# Nanobody substitutions against a bacterial TetR family regulator

The target was a bacterial transcriptional regulator of the TetR family.

Target sequence: MSPRTRIIDAAKTVFRRQGFRRSSIEQAAEAAGLTRQALYHHFKSKEALFRAVIERFYEDAFAAETAAAAAAEKAGGSLPDVIVAAVTAKLGQLAESLDGSPHVEELFSEHLAQARDLYQKYSAAHGEQLAATIARICRKQGLTLSAGMTPRDLARCVEMTINGTKSAYPAMQPAAAFLRDLEIMLRTFVAGAVSPAKPRAAKPKPAKKSTNKPVKKSTRKHLGDRK

Starting nanobody, numbered sequentially along the chain: QVQLVESGGGVVQPGRSLRLSCAASGFTFSYSLMGWYRQAPGKQRELVASILPTSSLAYYADSVKGRFTISRDNSKNTMYLQMNSLKPEDTAVYYCAKINLKNENESPSVWGQGTQVTVSS

Modelled complex:
Amino acid sequence: MSPRTRIIDAAKTVFRRQGFRRSSIEQAAEAAGLTRQALYHHFKSKEALFRAVIERFYEDAFAAETAAAAAAEKAGGSLPDVIVAAVTAKLGQLAESLDGSPHVEELFSEHLAQARDLYQKYSAAHGEQLAATIARICRKQGLTLSAGMTPRDLARCVEMTINGTKSAYPAMQPAAAFLRDLEIMLRTFVAGAVSPAKPRAAKPKPAKKSTNKPVKKSTRKHLGDRK
Amino acid sequence: QVQLVESGGGVVQPGRSLRLSCAASGFTFSYSLMGWYRQAPGKQRELVASILPTSSLAYYADSVKGRFTISRDNSKNTMYLQMNSLKPEDTAVYYCAKINLKNENESPSVWGQGTQVTVSS
């Protein structure tokens, strides 16, 4: 483990325990088993150290989401299974990072003050990765998305579902109830967004090349009425 | 502190069933990937089954597919392994584990103490 990683791990614990305002470089150095001078070689300020902790959190959440999606695929999971697994793992990183902290509101406020660019970067990366995962699973499992919907549209709807469920459960608590409702909403919504492709009959027989002219009538533009 | 406590092991005849339980504490169980591992004498620990945090979706080793069922009750912070049609080769110490998704290998981050399962005539 590198000295930088050791410092970030220690600082994460200090910030969670004491909040941003009451934490110091000296406390992080002590927790890391380093002198203040050795820590200062890596991080020039408490703000720089806090920013590094936030970046590490986003990287860990991204990795956990990716690993959970892969685990769900390995287990033969449906698209809803993969999405629920990925989302739950990401949210679990947040829950573990803040578990037991009396300073959650201060830490959230400060992360936006110190690391808004990181929030924007990782939010965009998450959206892209989720869309790529959806596209891959749809290809692998023979699924099509509802009329006009792209994988990016579905990924955006997943994020809106997460945010909506968080509004009903402050701090994502109680965790079992929060996750139950989130899973219900995600599975219902995703099931409505996909359809399985029908299997075709046995592979096409080799046939002599037809010399028939193409169909004399093109596809009509007339759309059927809906009731 | 994270703790995992297994129970339900014992000695049974081939073809019988056992149900293992794992009581978890000290972490948010509902968010965690959990698994059962086993270690036969002279062998390395191997993954038997794992279960995703909020669904019944599970992975099974080929040697136990169709015979073992993993499940969880997030409201009780408990995971289960139903072992049917037990064979002598299932004899092992069975461990409950919290699997760390941040590692490339999905290696367990925390282990229980284990519970012995012995299948013999």
């Amino acid at each position: 483990m590198s000295p930088r990683t050791r410092i970030i791990d220690a600082a994460k614990t200090v910030f969670r325990r004491q909040g941003f305002r009451r934490s110091s470089i000296e406390q992080a150095a002590e927790a890391a088993g380093l002198t203040r001078q050795a820590l200062y070689h890596h991080f020039k300020s408490k703000e720089a150290l806090f920013r590094a902790v936030i970046e590490r959190f986003y990287e860990d959440a991204f990795a956990a989401e990716t690993a959970a999606a892969a685990a769900a695929e390995k287990a033969g999971g449906s698209l809803p299974d993969v999405i629920v697994a990925a989302v739950t793992a990401k949210l679990g990183q947040l829950a573990e990072s803040l578990d037991g902290s009396p300073h959650v509101e201060e830490l959230f406020s400060e992360h936006l003050a110190q690391a808004r660019d990181l929030y924007q970067k990782y939010s965009a990366a998450h959206g892209e990765q989720l869309a790529a995962t959806i596209a891959r699973i749809c290809r692998k499992q023979g699924l099509t998305l509802s009329a006009g919907m792209t994988p990016r549209d579905l990924a955006r709807c997943v994020e809106m579902t997460i945010n909506g469920t968080k509004s009903a459960y402050p701090a994502m608590q109680p965790a079992a109830a929060f996750l139950r409702d989130l899973e219900i909403m995600l599975r219902t919504f995703v099931a409505g967004a996909v359809s399985p492709a029908k299997p075709r009959a046995a592979k096409p027989k080799p046939a002599k090349k037809s010399t028939n002219k193409p169909v004399k009538k093109s596809t009509r533009k007339h759309l059927g009425d809906r009731k | 502190q994270v703790q995992l406590v297994e129970s339900g092991g014992g000695v049974v005849q081939p073809g019988r069933s056992l149900r293992l339980s794992c009581a978890a504490s000290g972490f948010t169980f509902s968010y965690s990937l959990m698994g059962w591992y086993r270690q036969a004498p002279g062998k390395q620990r191997e993954l038997v089954a794992s279960i995703l945090p909020t669904s019944s979706l599970a992975y099974y080793a080929d040697s136990v597919k169709g015979r073992f069922t993993i499940s969880r009750d997030n409201s009780k912070n408990t995971m289960y392994l139903q072992m049917n049609s037990l064979k002598p080769e299932d004899t092992a110490v069975y461990y409950c584990a919290k699997i760390n998704l941040k590692n490339e290998n999905e290696s367990p981050s925390v282990w229980g103490q284990g519970t012995q399962v012995t299948v013999s005539s």

All structures and binding outcomes described here were computed, and none came from an experiment.

## The CDR1 and CDR2 hydrophobic contacts

Versus the starting design, Y31F+L52F was predicted to bind far better. In CDR1, Phe31 kept the tyrosine's contacts with target Leu91, Gly92, Ala95, Ala175 and Leu179, and added Met172 and Phe178. In CDR2, Phe52 reached target Ala71 as well as Ala72 and Ala85. Binder Thr28 and Ser30 also gained contacts. Flat, nonpolar rings plausibly suited these surfaces, though neither substitution could be credited alone. This candidate became the template, the best design so far and the base for further substitutions.

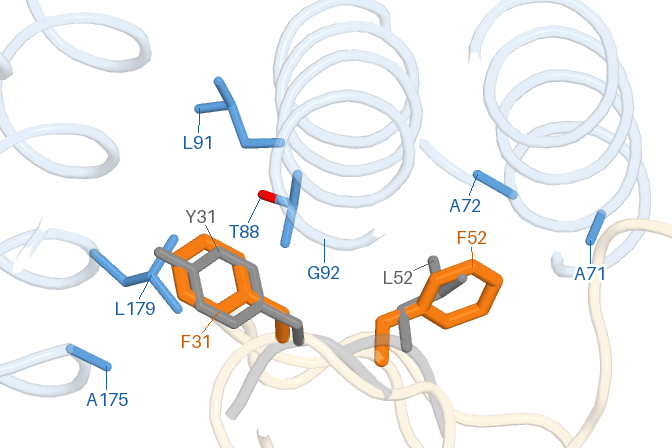
Y31F+L52F, with old side chains gray, new ones orange and target residues blue, including Ala71, Ala72, Leu91 and Leu179. Here and below, any dashes link polar atoms that lie close in one sampled model; the text goes by what most predictions agree on, which may be fewer bonds.

In the presence of F52H, predicted binding was greatly diminished. His52 made no lasting contact with the target alanines that phenylalanine had covered, and binder Leu57 lost target Ala75 and Gly77. A smaller, polar ring was probably a poor match for a patch of methyl groups.

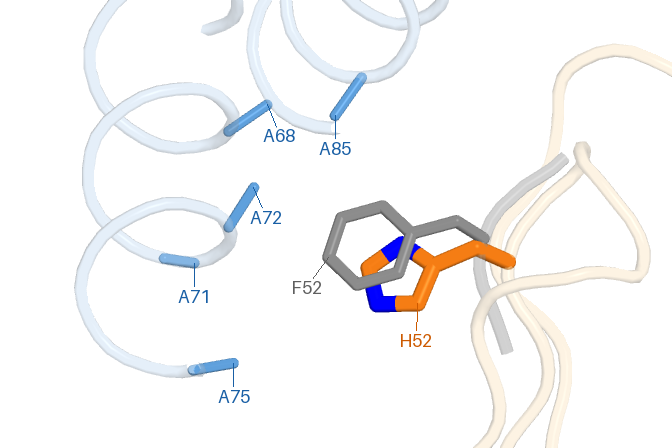
F52H beside target Ala71, Ala72 and Ala85.

## CDR3 and the flanks of the hydrophobic patches

The candidate T28V+K102R was predicted to bind about on par with the template and was not kept. Val28 touched target Ala95 and Asp99, as threonine had. In CDR3, Arg102 preserved the salt bridge to target Asp60 and picked up Ala64, which binder Leu101 lost.

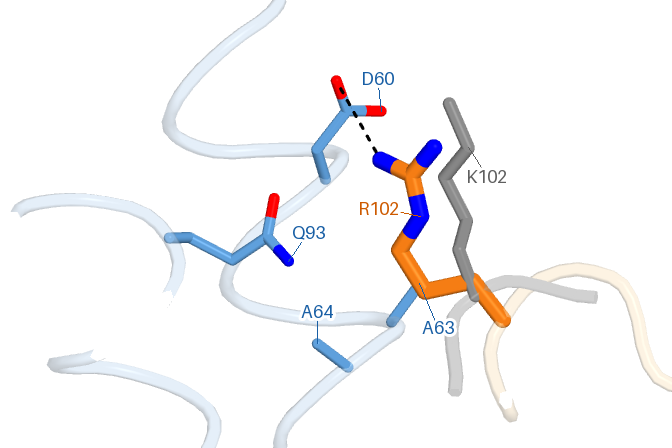
K102R near target Asp60, Ala63 and Ala64.

With T28R+K102Y in place, modelled engagement of the target was far worse than the template's. Arg28 formed a salt bridge with target Asp99, while Tyr102 gave up the one with Asp60 and lay against Asp60, Ala63 and Ala64. Binder Phe31 and Leu101 both lost contacts. The new charge pair apparently did not offset these losses.

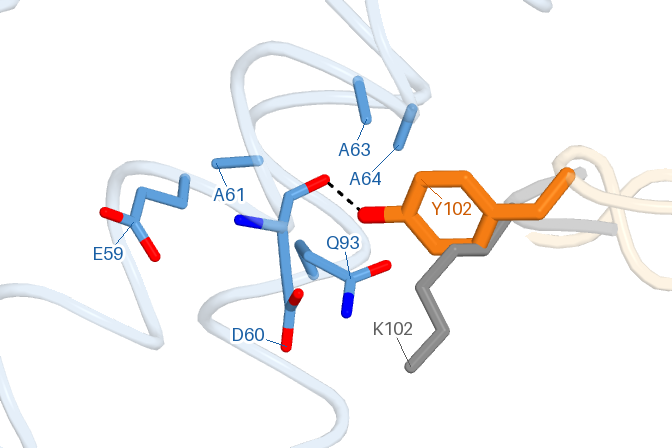
K102Y near target Glu59, Asp60, Ala63 and Ala64.

The expected effect of F31I+F52V on affinity was strongly detrimental. The complex could not be modelled reliably, so no contacts were available to explain it. Both rings had become smaller, beta-branched side chains, which may have covered the hydrophobic patches poorly.

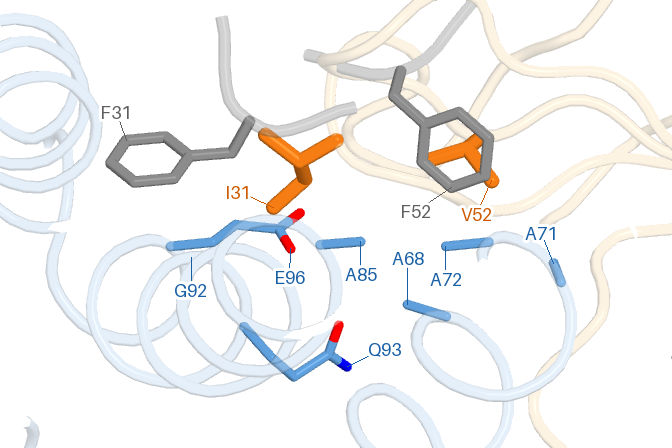
F31I+F52V with target Ala71, Ala72, Ala85 and Gly92.

When the binder took on F31I+K102V, its predicted engagement was severely impaired. Of the ring's target partners, Ile31 retained only Gly92 and Leu179, and neighbouring binder residues Thr28 and Ser30 lost contacts. Val102 touched target Ala64 but could not pair with Asp60. Either substitution could have been responsible.

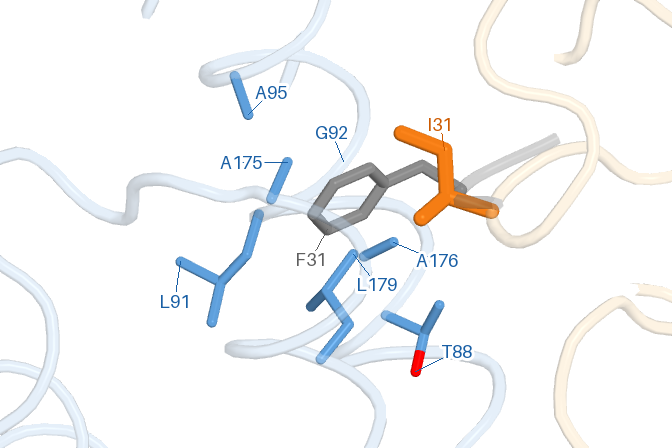
F31I near target Leu91, Gly92, Ala95 and Leu179.

Versus the template, N103S was predicted to bind about equally well and was not carried forward. Neither asparagine nor serine held a stable target contact at this CDR3 position, which probably explained the indifference.

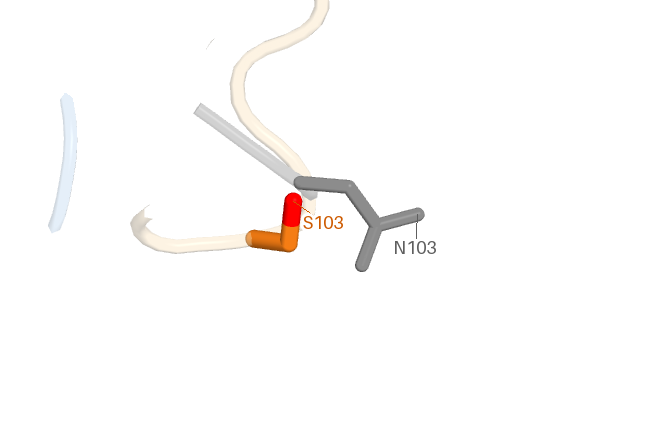
N103S, with no target residue close enough to be drawn.

In the presence of K102Y alone, computed binding was diminished. Tyrosine rested on target Ala63 and Ala64 at the expense of the Asp60 salt bridge, and binder Thr28 and Leu101 lost contacts. Since arginine had been tolerated, positive charge seemed useful here. The drop was smaller than with T28R+K102Y, suggesting that Arg28 had done harm in that pair despite its salt bridge.

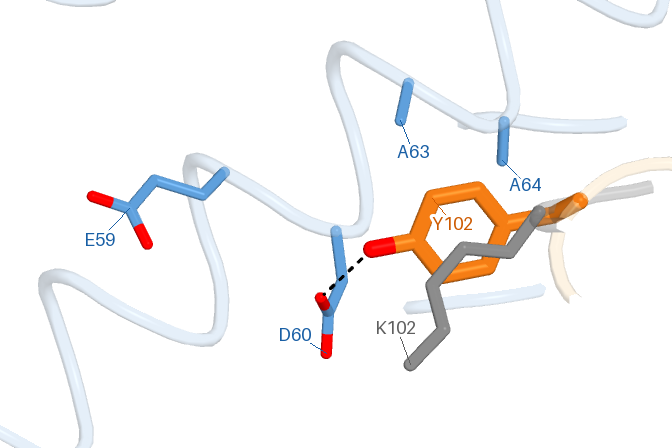
K102Y beside target Asp60, Ala63 and Ala64.

## CDR2 and its partners on either loop

The candidate F52M+L101A was predicted to bind more loosely than the template. Met52 kept target Ala71 and Ala72 but lost Ala85. In CDR3, Leu101 had covered target Ala64, Ala67 and Ala68, whereas alanine only grazed the surface. Thinner nonpolar packing at either site could have accounted for the decline.

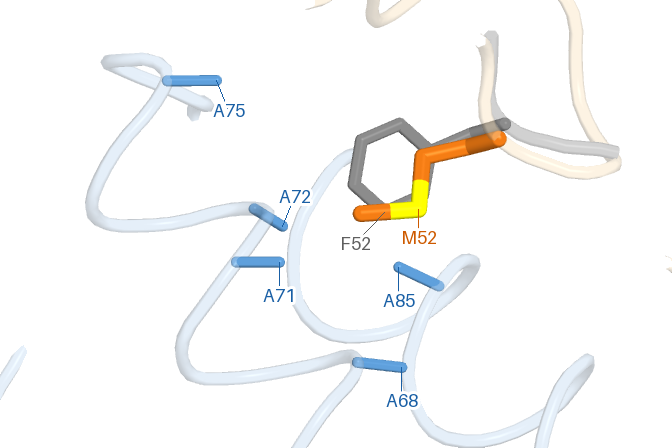
F52M beside target Ala71, Ala72 and Ala85.

With F52I+S55T in place, predicted engagement was far worse than the template's. Like the original leucine, Ile52 touched target Ala72 and Ala85 but missed Ala71. Thr55 settled against target Val84 and Arg187, where serine had made only glancing contacts, while binder Thr54 traded target Glu183 for a hydrogen bond to Thr88. Loss of the ring fitted the other results at position 52, although Thr55 may have contributed.

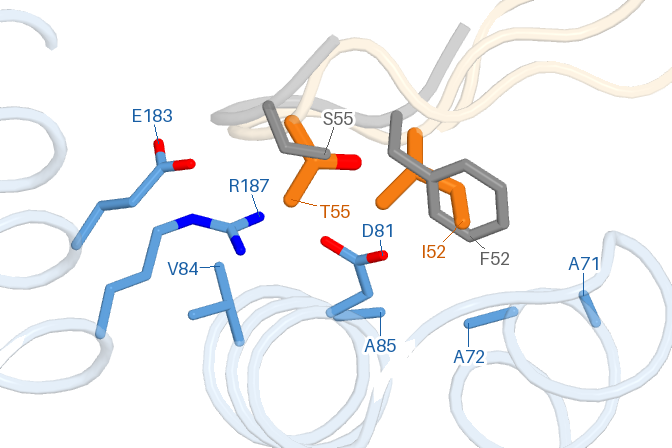
F52I+S55T near target Ala72, Val84, Ala85 and Arg187.

The computed effect of T54K+L101I on affinity was detrimental. Lys54 kept threonine's contacts with target Leu179 and Glu183 and added a salt bridge to the latter, while Ile101 touched the same alanines as leucine. Elsewhere, binder Thr28 lost target Asp99 and binder Leu57 lost Asp81. The contacts did not clearly explain the result, though stripping water from a lysine can cost more than a salt bridge returns.

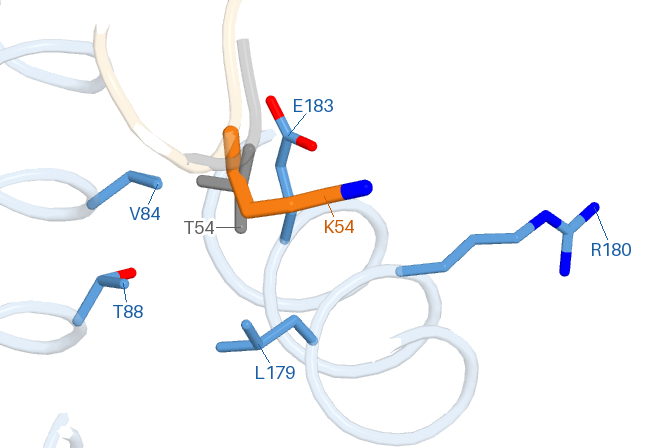
T54K near target Val84, Thr88, Leu179 and Glu183.

When the binder took on S55N, its predicted engagement was enhanced, and this candidate became the template. Ser55 had brushed target Asp81, Glu183 and Arg187, whereas Asn55 had no persistent partner. However, hydrogen bonds appeared from binder Ser30 to the target Ala176 backbone, from binder Thr54 to Glu183, and from binder Ser56 to Arg187. Some packing was lost, including binder Phe31 against target Leu179. The benefit may have been indirect, through the shape of the loop.

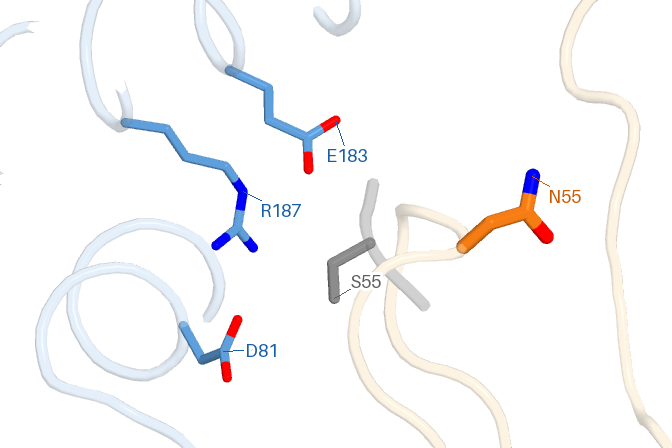
S55N near target Asp81, Glu183 and Arg187.

Versus the template, F31Y+T54P was predicted to bind better, and both substitutions were carried forward. Pro54 gave up the hydrogen bond to target Glu183 but stayed against Leu179 and Glu183 and added Val84 and Thr88. The restored Tyr31 kept target Thr88, Leu91, Gly92 and Ala95, regained Leu179, and lost Met172, Ala175 and Phe178. Binder Glu104 also reached target Ala70 and Ala71. Proline may have stiffened CDR2 while adding nonpolar surface, but its share was not isolated.

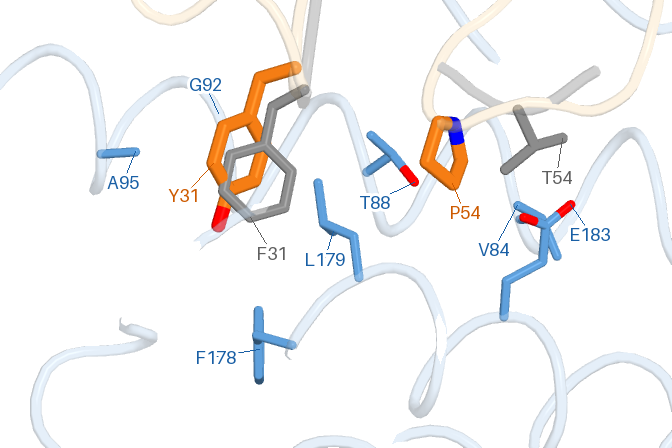
F31Y+T54P near target Val84, Thr88, Gly92, Leu179 and Glu183.

In the presence of L57Y, modelled binding was diminished. Tyr57 hydrogen-bonded to the backbone of target Ala75 and Gly76 but lost leucine's contact with Ala72, and binder Ser56 lost its hydrogen bond to target Arg187. The larger side chain may have disturbed how CDR2 sat.

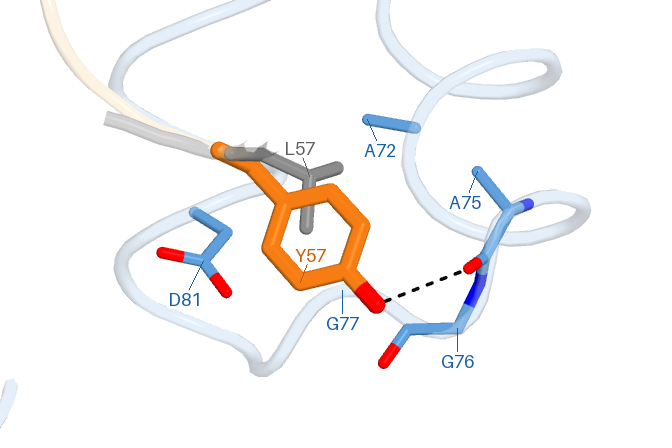
L57Y beside target Ala72, Ala75, Gly76, Gly77 and Asp81.

The candidate Y31M+N103L was predicted to bind far more loosely than the template. Met31 reached target Met172 and Phe178 but lost Leu91, and Leu103 found no stable contact where asparagine had skimmed target Ala67. The binder shifted, taking its Pro54 off target Val84 and Thr88 and its framework Asn74 off Ala176. A ring at position 31 may have helped hold the orientation.

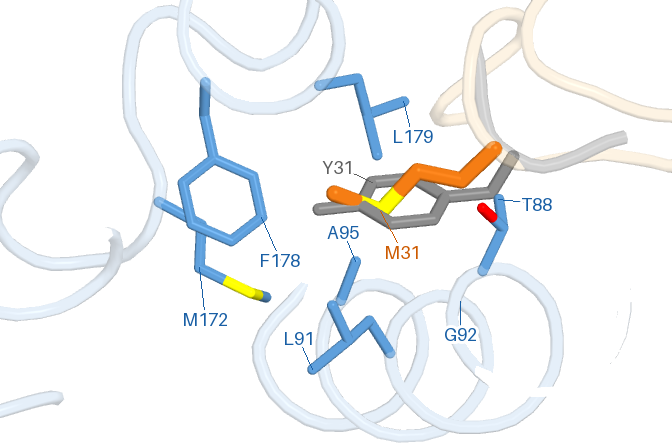
Y31M near target Leu91, Met172, Phe178 and Leu179.

## The whole interface

The best design came from the F31Y+T54P candidate. With Tyr31 restored, it differed from the start by L52F+T54P+S55N. It was predicted to bind far better than the start, and its interface was modelled with confidence.

Final sequence: QVQLVESGGGVVQPGRSLRLSCAASGFTFSYSLMGWYRQAPGKQRELVASIFPPNSLAYYADSVKGRFTISRDNSKNTMYLQMNSLKPEDTAVYYCAKINLKNENESPSVWGQGTQVTVSS

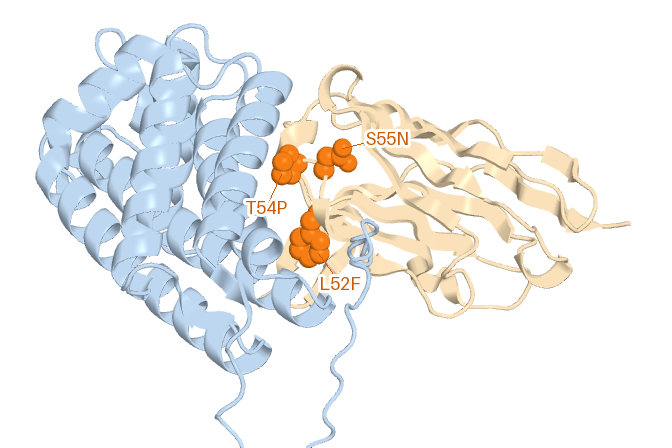
The final complex, with the target pale blue, the binder pale orange and the side chains that differ from the start as orange spheres.

The predictions favored a binder that laid nonpolar side chains across the target's alanine-rich helices. The clearest preference was phenylalanine at binder position 52, over target Ala71, Ala72, Ala75 and Ala85. Position 31 did best with tyrosine or phenylalanine against target Leu91, Gly92 and Ala95, although it was never changed alone. In CDR2, the favored binder had Pro54 against target Val84 and Thr88, Asn55 in an apparently indirect role, Ser56 hydrogen-bonded to target Arg187, and leucine at 57. In CDR3, it kept Leu101 on target Ala67, Ala68 and Ala71. Positive charge at 102 seemed preferable in earlier candidates, though its salt bridge to target Asp60 was not among the final contacts.

The predictions disfavored histidine at binder position 52 and tyrosine at 57 or 102, along with every candidate that replaced the ring at 31 or 52 with an aliphatic side chain. Added salt bridges and hydrogen bonds did not reliably improve predicted binding when existing contacts were lost alongside them.